A loop phenylalanine, set beside a proline, marked the site addressed on Nodulation protein N from Rhizobium leguminosarum bv. viciae. A 65-residue minibinder was varied against this site, each design being made from the running best. All structures and outcomes described here were predicted by computation, and none was checked by experiment.

Target sequence: MHELSLADVPSRIGQELGKSEWITVDQTTIDLFADATHDHQFIHVHPERAAVESPFGGTIAHGFLTLSLLSAMNFSGMPKIREQTMGLNYGLDRVRFMSPVKTGSRVRGRFVLSECQFRGASMLVTTYEVTVEIENENRPALTANWITIIQFDPNDRPKGI

Starting binder sequence: SEEKKKKQEKIMKRLQELAEEMQQADPEEKEEIMKEMFKVMKKAIKDGLPTDDIMEFVYNAVTMQ

Modelled complex:
Amino acid sequence: MHELSLADVPSRIGQELGKSEWITVDQTTIDLFADATHDHQFIHVHPERAAVESPFGGTIAHGFLTLSLLSAMNFSGMPKIREQTMGLNYGLDRVRFMSPVKTGSRVRGRFVLSECQFRGASMLVTTYEVTVEIENENRPALTANWITIIQFDPNDRPKGI
Amino acid sequence: SEEKKKKQEKIMKRLQELAEEMQQADPEEKEEIMKEMFKVMKKAIKDGLPTDDIMEFVYNAVTMQ
């Protein structure tokens, strides 16, 4: 799905709108995130120690690192909305961190439109049920409800909605 | 099995106690408690117990700073 009209968005409630490209989470990225966020626990930044002492098979990504990837996953996986002039990253609900992302793993986001509501003349509030999958694993890294706002020219507001 | 489920429940209770202790501990003590949690999880894996809830709990607990 490459493009979607604003008028068609409500008809997609309950459907997966997008699936991102795979993103490799490597030790370099984890180390940078550790530096940026001041979280250098050995389970994230000491590969040899983590491999011996932890049950995870090596170092793992911070849960918040994985959550932060939603932006890139949205960019690579979601259709463009034809009439959209701007998007807002409005908020998150019910984030659950479920499984560790081992260094070297690939992750991707899947985005199911769970709700949308027009607000005023120029906004569509969208809620996505997001699942971040880990390649070759049955349990996701995390799940979340991601709330975004699609802004559009009032003259493009679909009639009868 | 029912016996494995009872063992898993007992392990979860132990992990909850360890996580509570860890949150009250100083940094050196936290690390030792974390190692104990890892031992408990590794043994549960070795014993063939249901580990999804154990893994999720340990992951959530040790990533809380």

Initially, the binder's second helix laid Met34, Phe38, Met41 and Lys42 against target Phe42, Ile43 and the stretch from Val52 to Phe56. Its third helix reached target Arg96 to Pro100 and Arg139, and its tail met target Asp39 and Gln41.

The first design combined S1N, I33V and M55D and ranked worse than the start. Of these binder positions, only Met55 in the third helix had steadily touched the target, at Pro100. Aspartate lost that contact, plausibly because a short, charged side chain suits a nonpolar ring poorly, although its effect was not isolated.

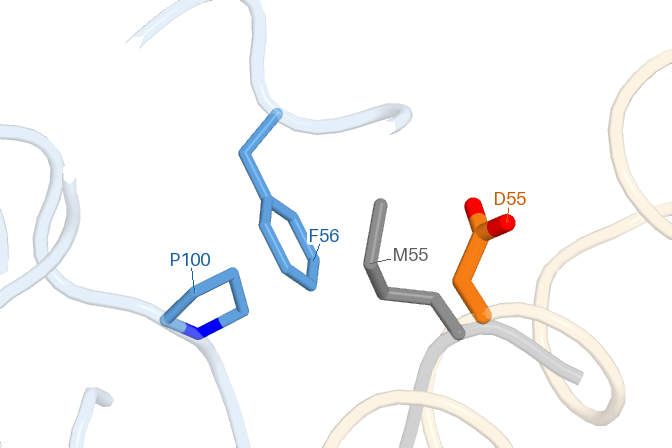
M55D near target Phe56 and Pro100, with the old side chain in gray, the new one in orange and target residues in blue. Dashes in these pictures mark polar contacts in a single prediction; the text counts only contacts that most of the models share.

With D52E, predicted binding was essentially unchanged. This third-helix residue exchanged its salt bridge to target Arg139 for a hydrogen bond from its backbone. Binder Asp53 took over the charge pairing, which may have compensated.

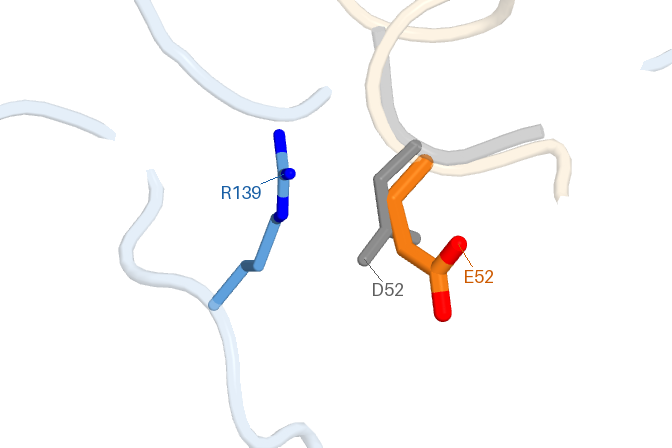
D52E beside target Arg139.

T63H was predicted to impair binding. In the binder's tail, threonine had only grazed target Gln41, Ile43 and His44, whereas histidine lay against target His62 and Gly63 and hydrogen-bonded to the Gly63 backbone. Accommodating the ring may have unsettled other contacts, since binder Phe38, Tyr59 and Val62 lost interactions with target Phe56, Met98 and Gln41, respectively.

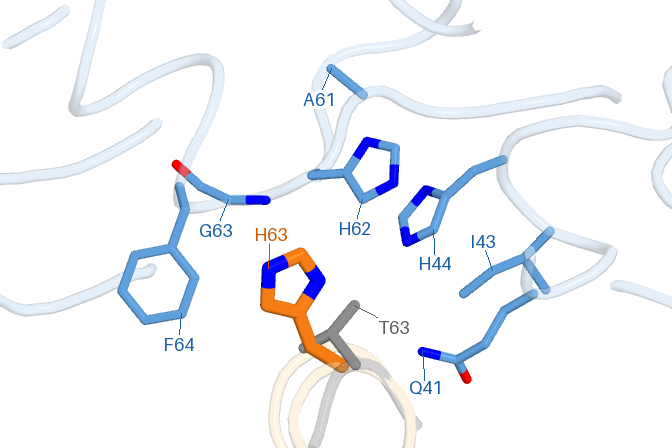
T63H among target Gln41, Ile43, His44, His62 and Gly63.

M34Q ranked about level with the running best. Methionine in the second helix had rested on target Phe42, which glutamine only brushed, suggesting that this nonpolar contact contributed little.

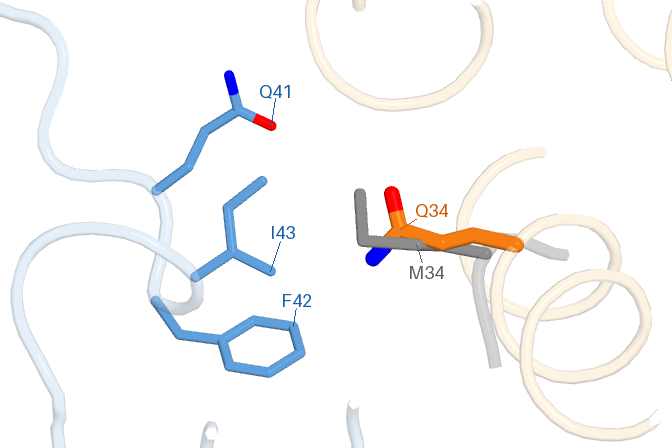
M34Q beside target Gln41, Phe42 and Ile43.

Together, Q16E, E31K and Q65M left predicted binding much the same. Binder position 16 made no lasting target contact. Lys31 gave up a salt bridge to target Arg49 but also removed a like-charge approach to target Glu53, perhaps an even trade. In the tail, Met65 lacked glutamine's hydrogen bond to target Asp39.

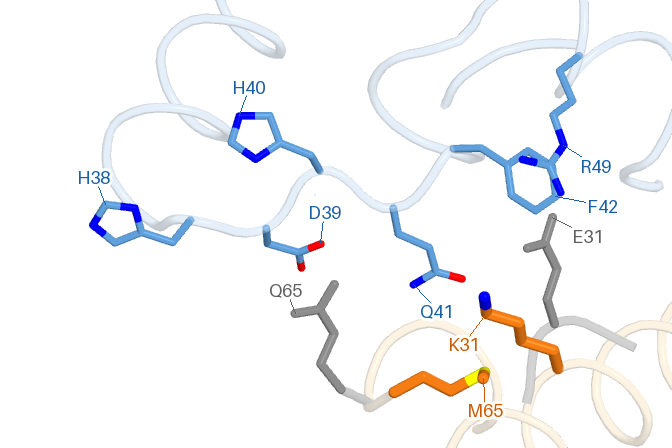
Q65M and E31K with target Asp39, Gln41, Phe42 and Arg49.

A25G made no appreciable difference to the ranking. Neither alanine nor glycine engaged the target from this binder loop.

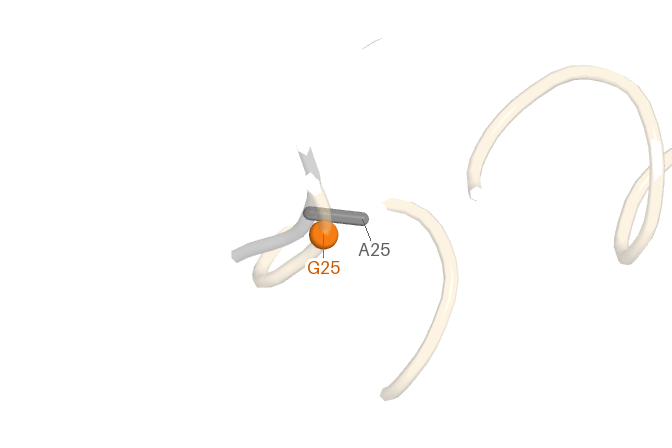
A25G, with no target residue near enough to be drawn.

Pairing M34Q with T63G was predicted to diminish binding slightly. Glutamine again loosened the contact with target Phe42, and glycine kept only a glancing approach to target Ile43. As M34Q alone had been neutral, a more flexible tail or the combination itself may have been responsible.

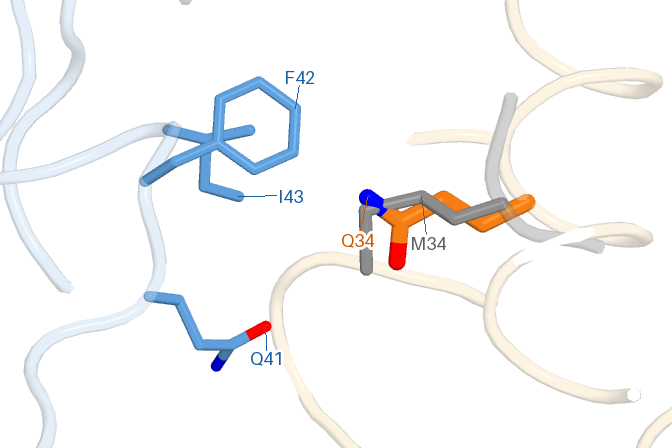
M34Q near target Gln41, Phe42 and Ile43.

The design carrying E31K, V40I and F57V ranked slightly better and became the running best. Binder position 31 again lost both its attraction to target Arg49 and its repulsion from Glu53, while the salt bridge to target Arg139 passed from binder Asp52 to Asp53. Binder positions 40 and 57 had no persistent target contact before or after. The contacts did not explain the small gain.

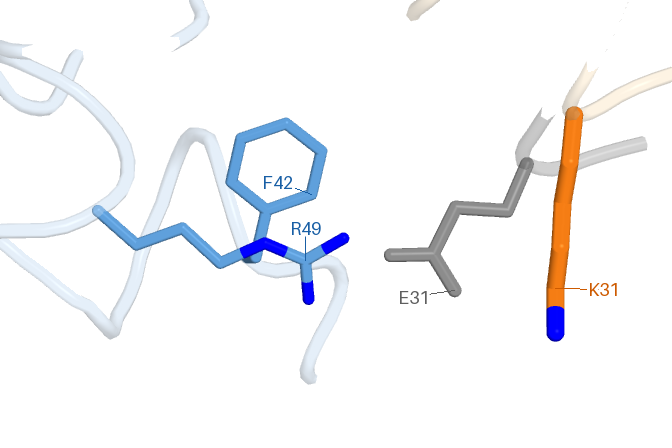
E31K with target Phe42 and Arg49.

When M34Q and M64N were added, predicted binding was reduced. Binder Gln34 only skimmed target Gln41 and Phe42, and Asn64 came lightly against target Phe97, where methionine had had no steady partner. Hydrogen bonds from binder Lys42 to the target Glu53 backbone and from binder Val62 to target Gln41 disappeared, possibly contributing to the decline.

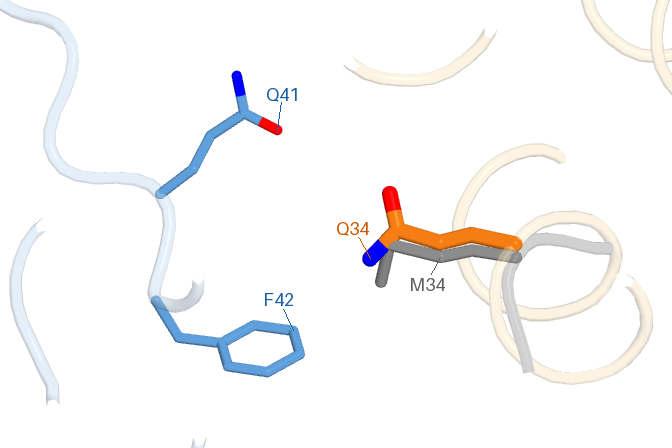
M34Q next to target Gln41 and Phe42.

V57F, Y59W and Q65P together ranked far worse. Binder Tyr59, in the third helix, had nestled among target Phe56, Ile60 and Phe97 to Pro100. Tryptophan reached target Gly63 but lost Ile60 and Met98, suggesting a poorer fit for the larger ring. Binder Phe57 stayed out of contact, Pro65 left target Gln41, and binder Val62 lost its hold on target Gln41 and Phe56, so blame could not be assigned to tryptophan alone.

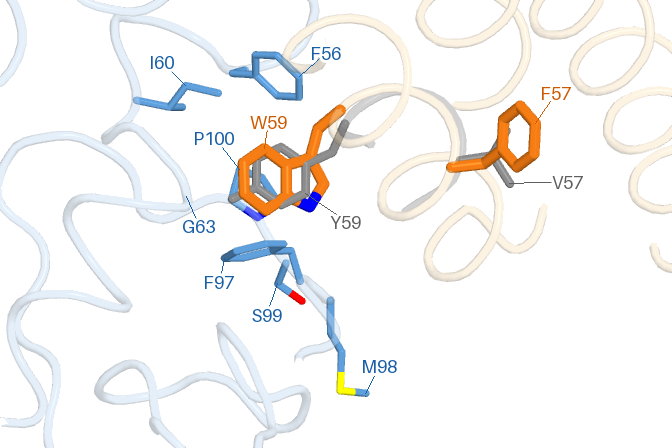
Y59W and V57F with target Phe56, Ile60, Gly63 and Phe97 to Pro100.

The combination of M34E, M55A and T63V was predicted to impair binding. Binder Val63 gained nonpolar contact with target Ile43 and Ile60, but glutamate scarcely reached target Phe42 and alanine fell short of target Pro100. Binder Phe38 also parted from target Ile43 and Phe56. As with M55D, the result was consistent with a need for nonpolar bulk at binder position 55.

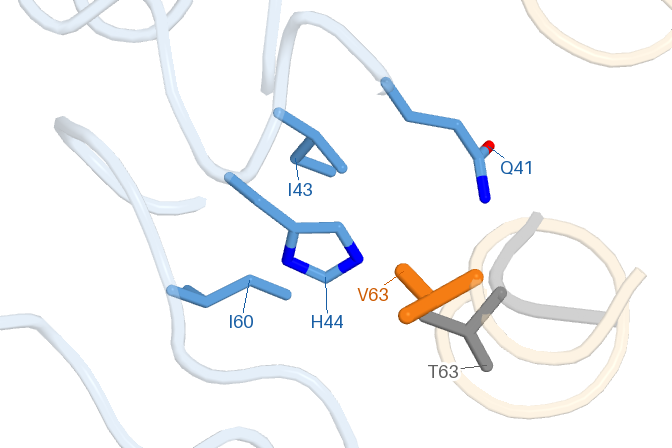
T63V among target Gln41, Ile43, His44 and Ile60.

A25G with I54L was predicted to boost binding, and both substitutions were carried forward. Neither residue engaged the target, but the adjacent binder Met55 now also reached target Pro55. Because A25G alone had earlier been neutral, leucine was the likelier contributor, perhaps by adjusting how the third helix sat.

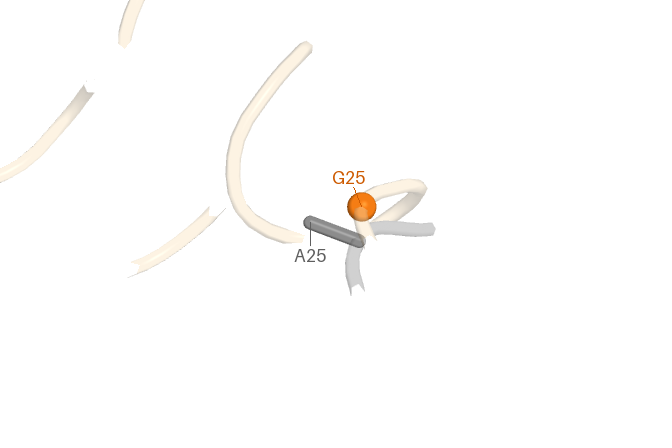
A25G, with no target residue within drawing range.

On this background, M34Q again left predicted binding about the same. Contact with target Phe42 faded, and the loss of the salt bridge between binder Glu56 and target Arg96 brought no evident penalty.

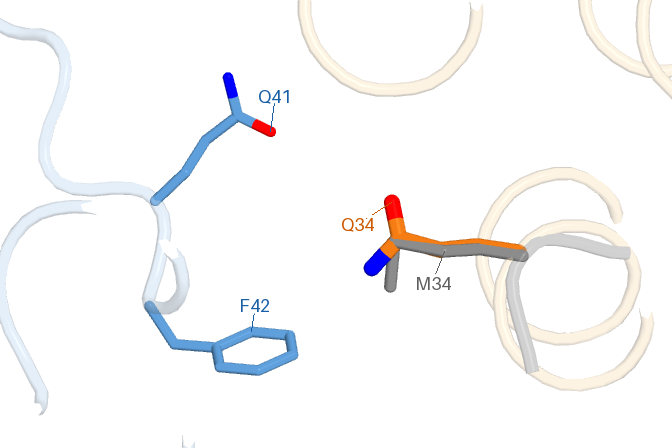
M34Q alongside target Gln41 and Phe42.

F38V ranked far worse than the running best. From the second helix, phenylalanine had spanned target Ile43, Ser54, Pro55 and Phe56. Valine touched target Glu53 to Pro55 but missed Ile43 and Phe56, and binder Met41 and Lys42 also lost contacts. This single substitution suggested that the aromatic ring's reach was needed to bridge the nonpolar patch.

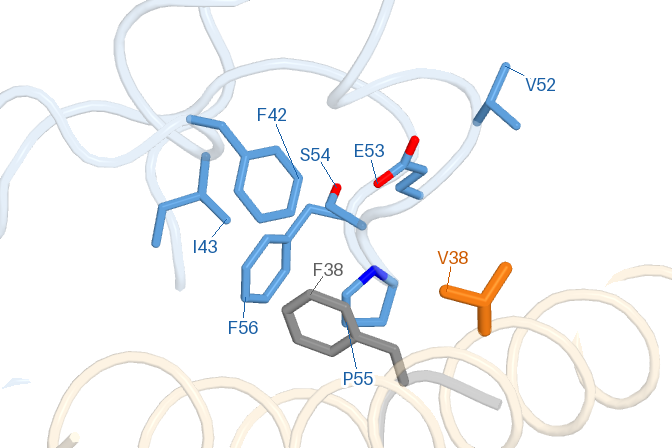
F38V facing target Phe42, Ile43 and Val52 to Phe56.

Introducing K13A, E32K and M34Q had little effect on the ranking. Binder positions 13 and 32 formed no stable target contacts, and glutamine once more lay at the fringe of target Phe42.

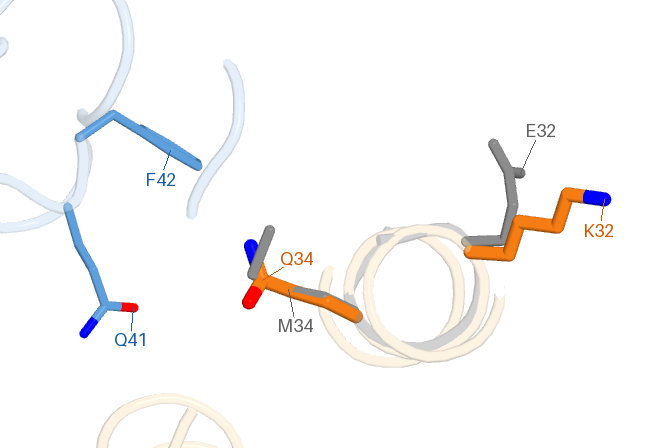
M34Q and E32K with target Gln41 and Phe42.

With M55I, E56Q and Y59L, predicted binding was greatly reduced. In the third helix, isoleucine kept target Phe56 and Pro100 but lost Pro55. Glutamine replaced the salt bridges to target Arg96 and Arg139 with hydrogen bonds to Arg139 and the Phe97 backbone. Leucine retained only target Ser99 and Pro100 from tyrosine's broad footprint. Lost charge pairing and lost aromatic surface were both plausible causes and could not be separated.

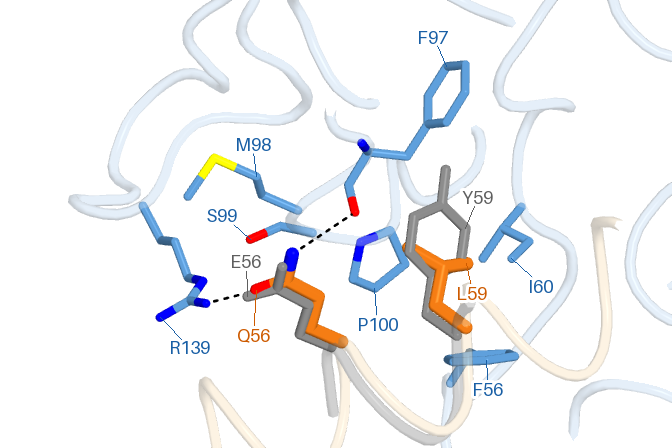
Y59L and E56Q with target Phe56, Ile60, Phe97 to Pro100 and Arg139.

F38S plus V62M was predicted to diminish binding severely. Binder Phe38 and Val62 had both leaned on target Phe56, but the altered binder could not be placed reliably, so no new contacts could be read. Poor coverage of the nonpolar patch by serine would agree with F38V, though methionine may also have contributed.

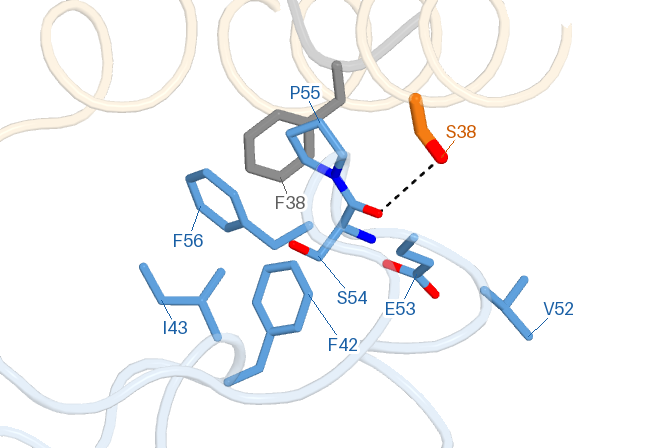
F38S with target Phe42, Ile43 and Val52 to Phe56.

A19G ranked on a par with the running best. This first-helix position was out of contact either way, and a new contact between binder Met64 and target Phe64 gave no apparent advantage.

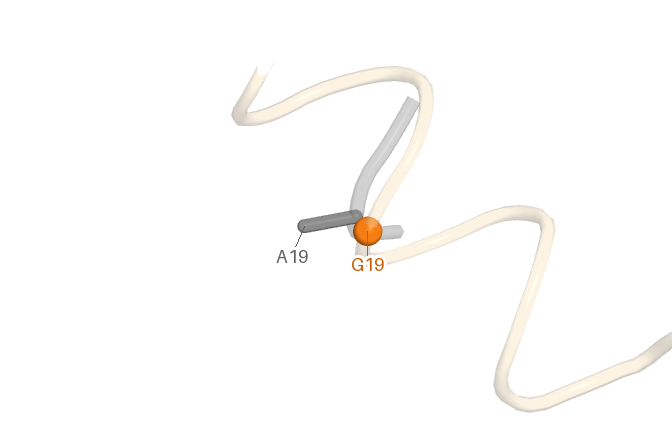
A19G, with no target residue close enough to show.

M64N was predicted to improve binding and was retained. Methionine had lacked a steady partner, and asparagine only lightly approached target Asp39, Gln41 and Phe64. However, neighbouring binder Gln65 now formed backbone-to-backbone hydrogen bonds with target Gly63 and Phe64 and rested against Phe64. The benefit probably came from a repositioned tail and depended on context, since M64N had ranked worse alongside M34Q on an earlier background.

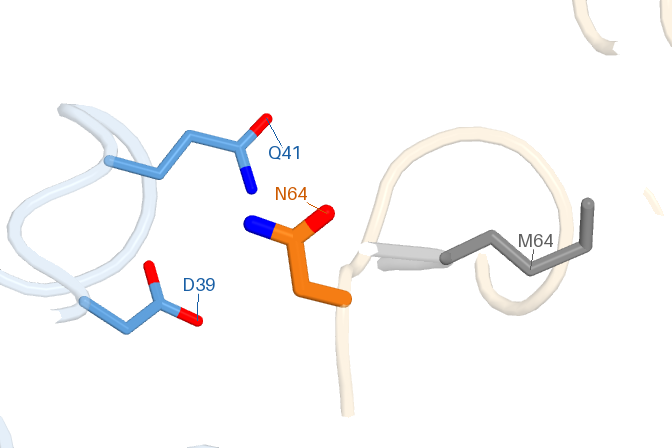
M64N near target Asp39 and Gln41.

The best design overall carried A25G, E31K, V40I, I54L, F57V and M64N. It ranked far better than the start, and its interface was predicted with confidence.

Final binder sequence: SEEKKKKQEKIMKRLQELAEEMQQGDPEEKKEIMKEMFKIMKKAIKDGLPTDDLMEVVYNAVTNQ

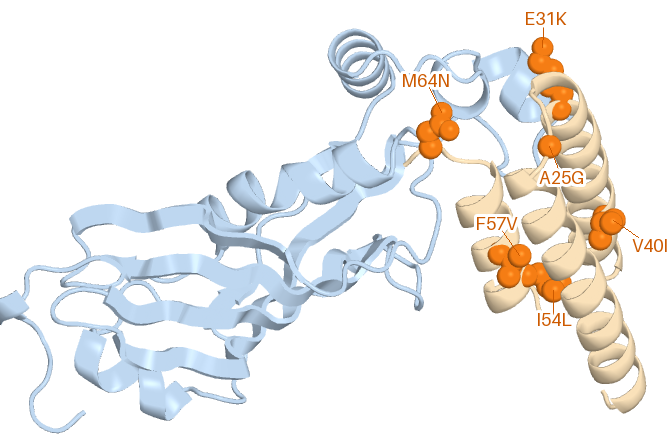
The final complex, with the target in pale blue, the binder in pale orange and side chains that differ from the start as orange spheres.

Against this target, the predictions favored a large aromatic side chain at binder position 38, covering target Ile43 and Ser54 to Phe56 with support from binder Met41 and Lys42. On evidence from combined substitutions only, they also favored binder Tyr59 against target Ile60 and Phe97 to Pro100, a long nonpolar residue at position 55 between target Pro55 and Pro100, and glutamate at position 56 facing target Arg96 and Arg139. In the binder's tail, threonine at 63 and, in the final context, asparagine at 64 were preferred, with Gln65 pairing with the target backbone. Binder position 34 tolerated glutamine and position 52 glutamate. The predictions argued against shrinking binder Phe38 or placing histidine at 63 and, less directly, against shortening Met55, neutralizing Glu56 or resizing Tyr59.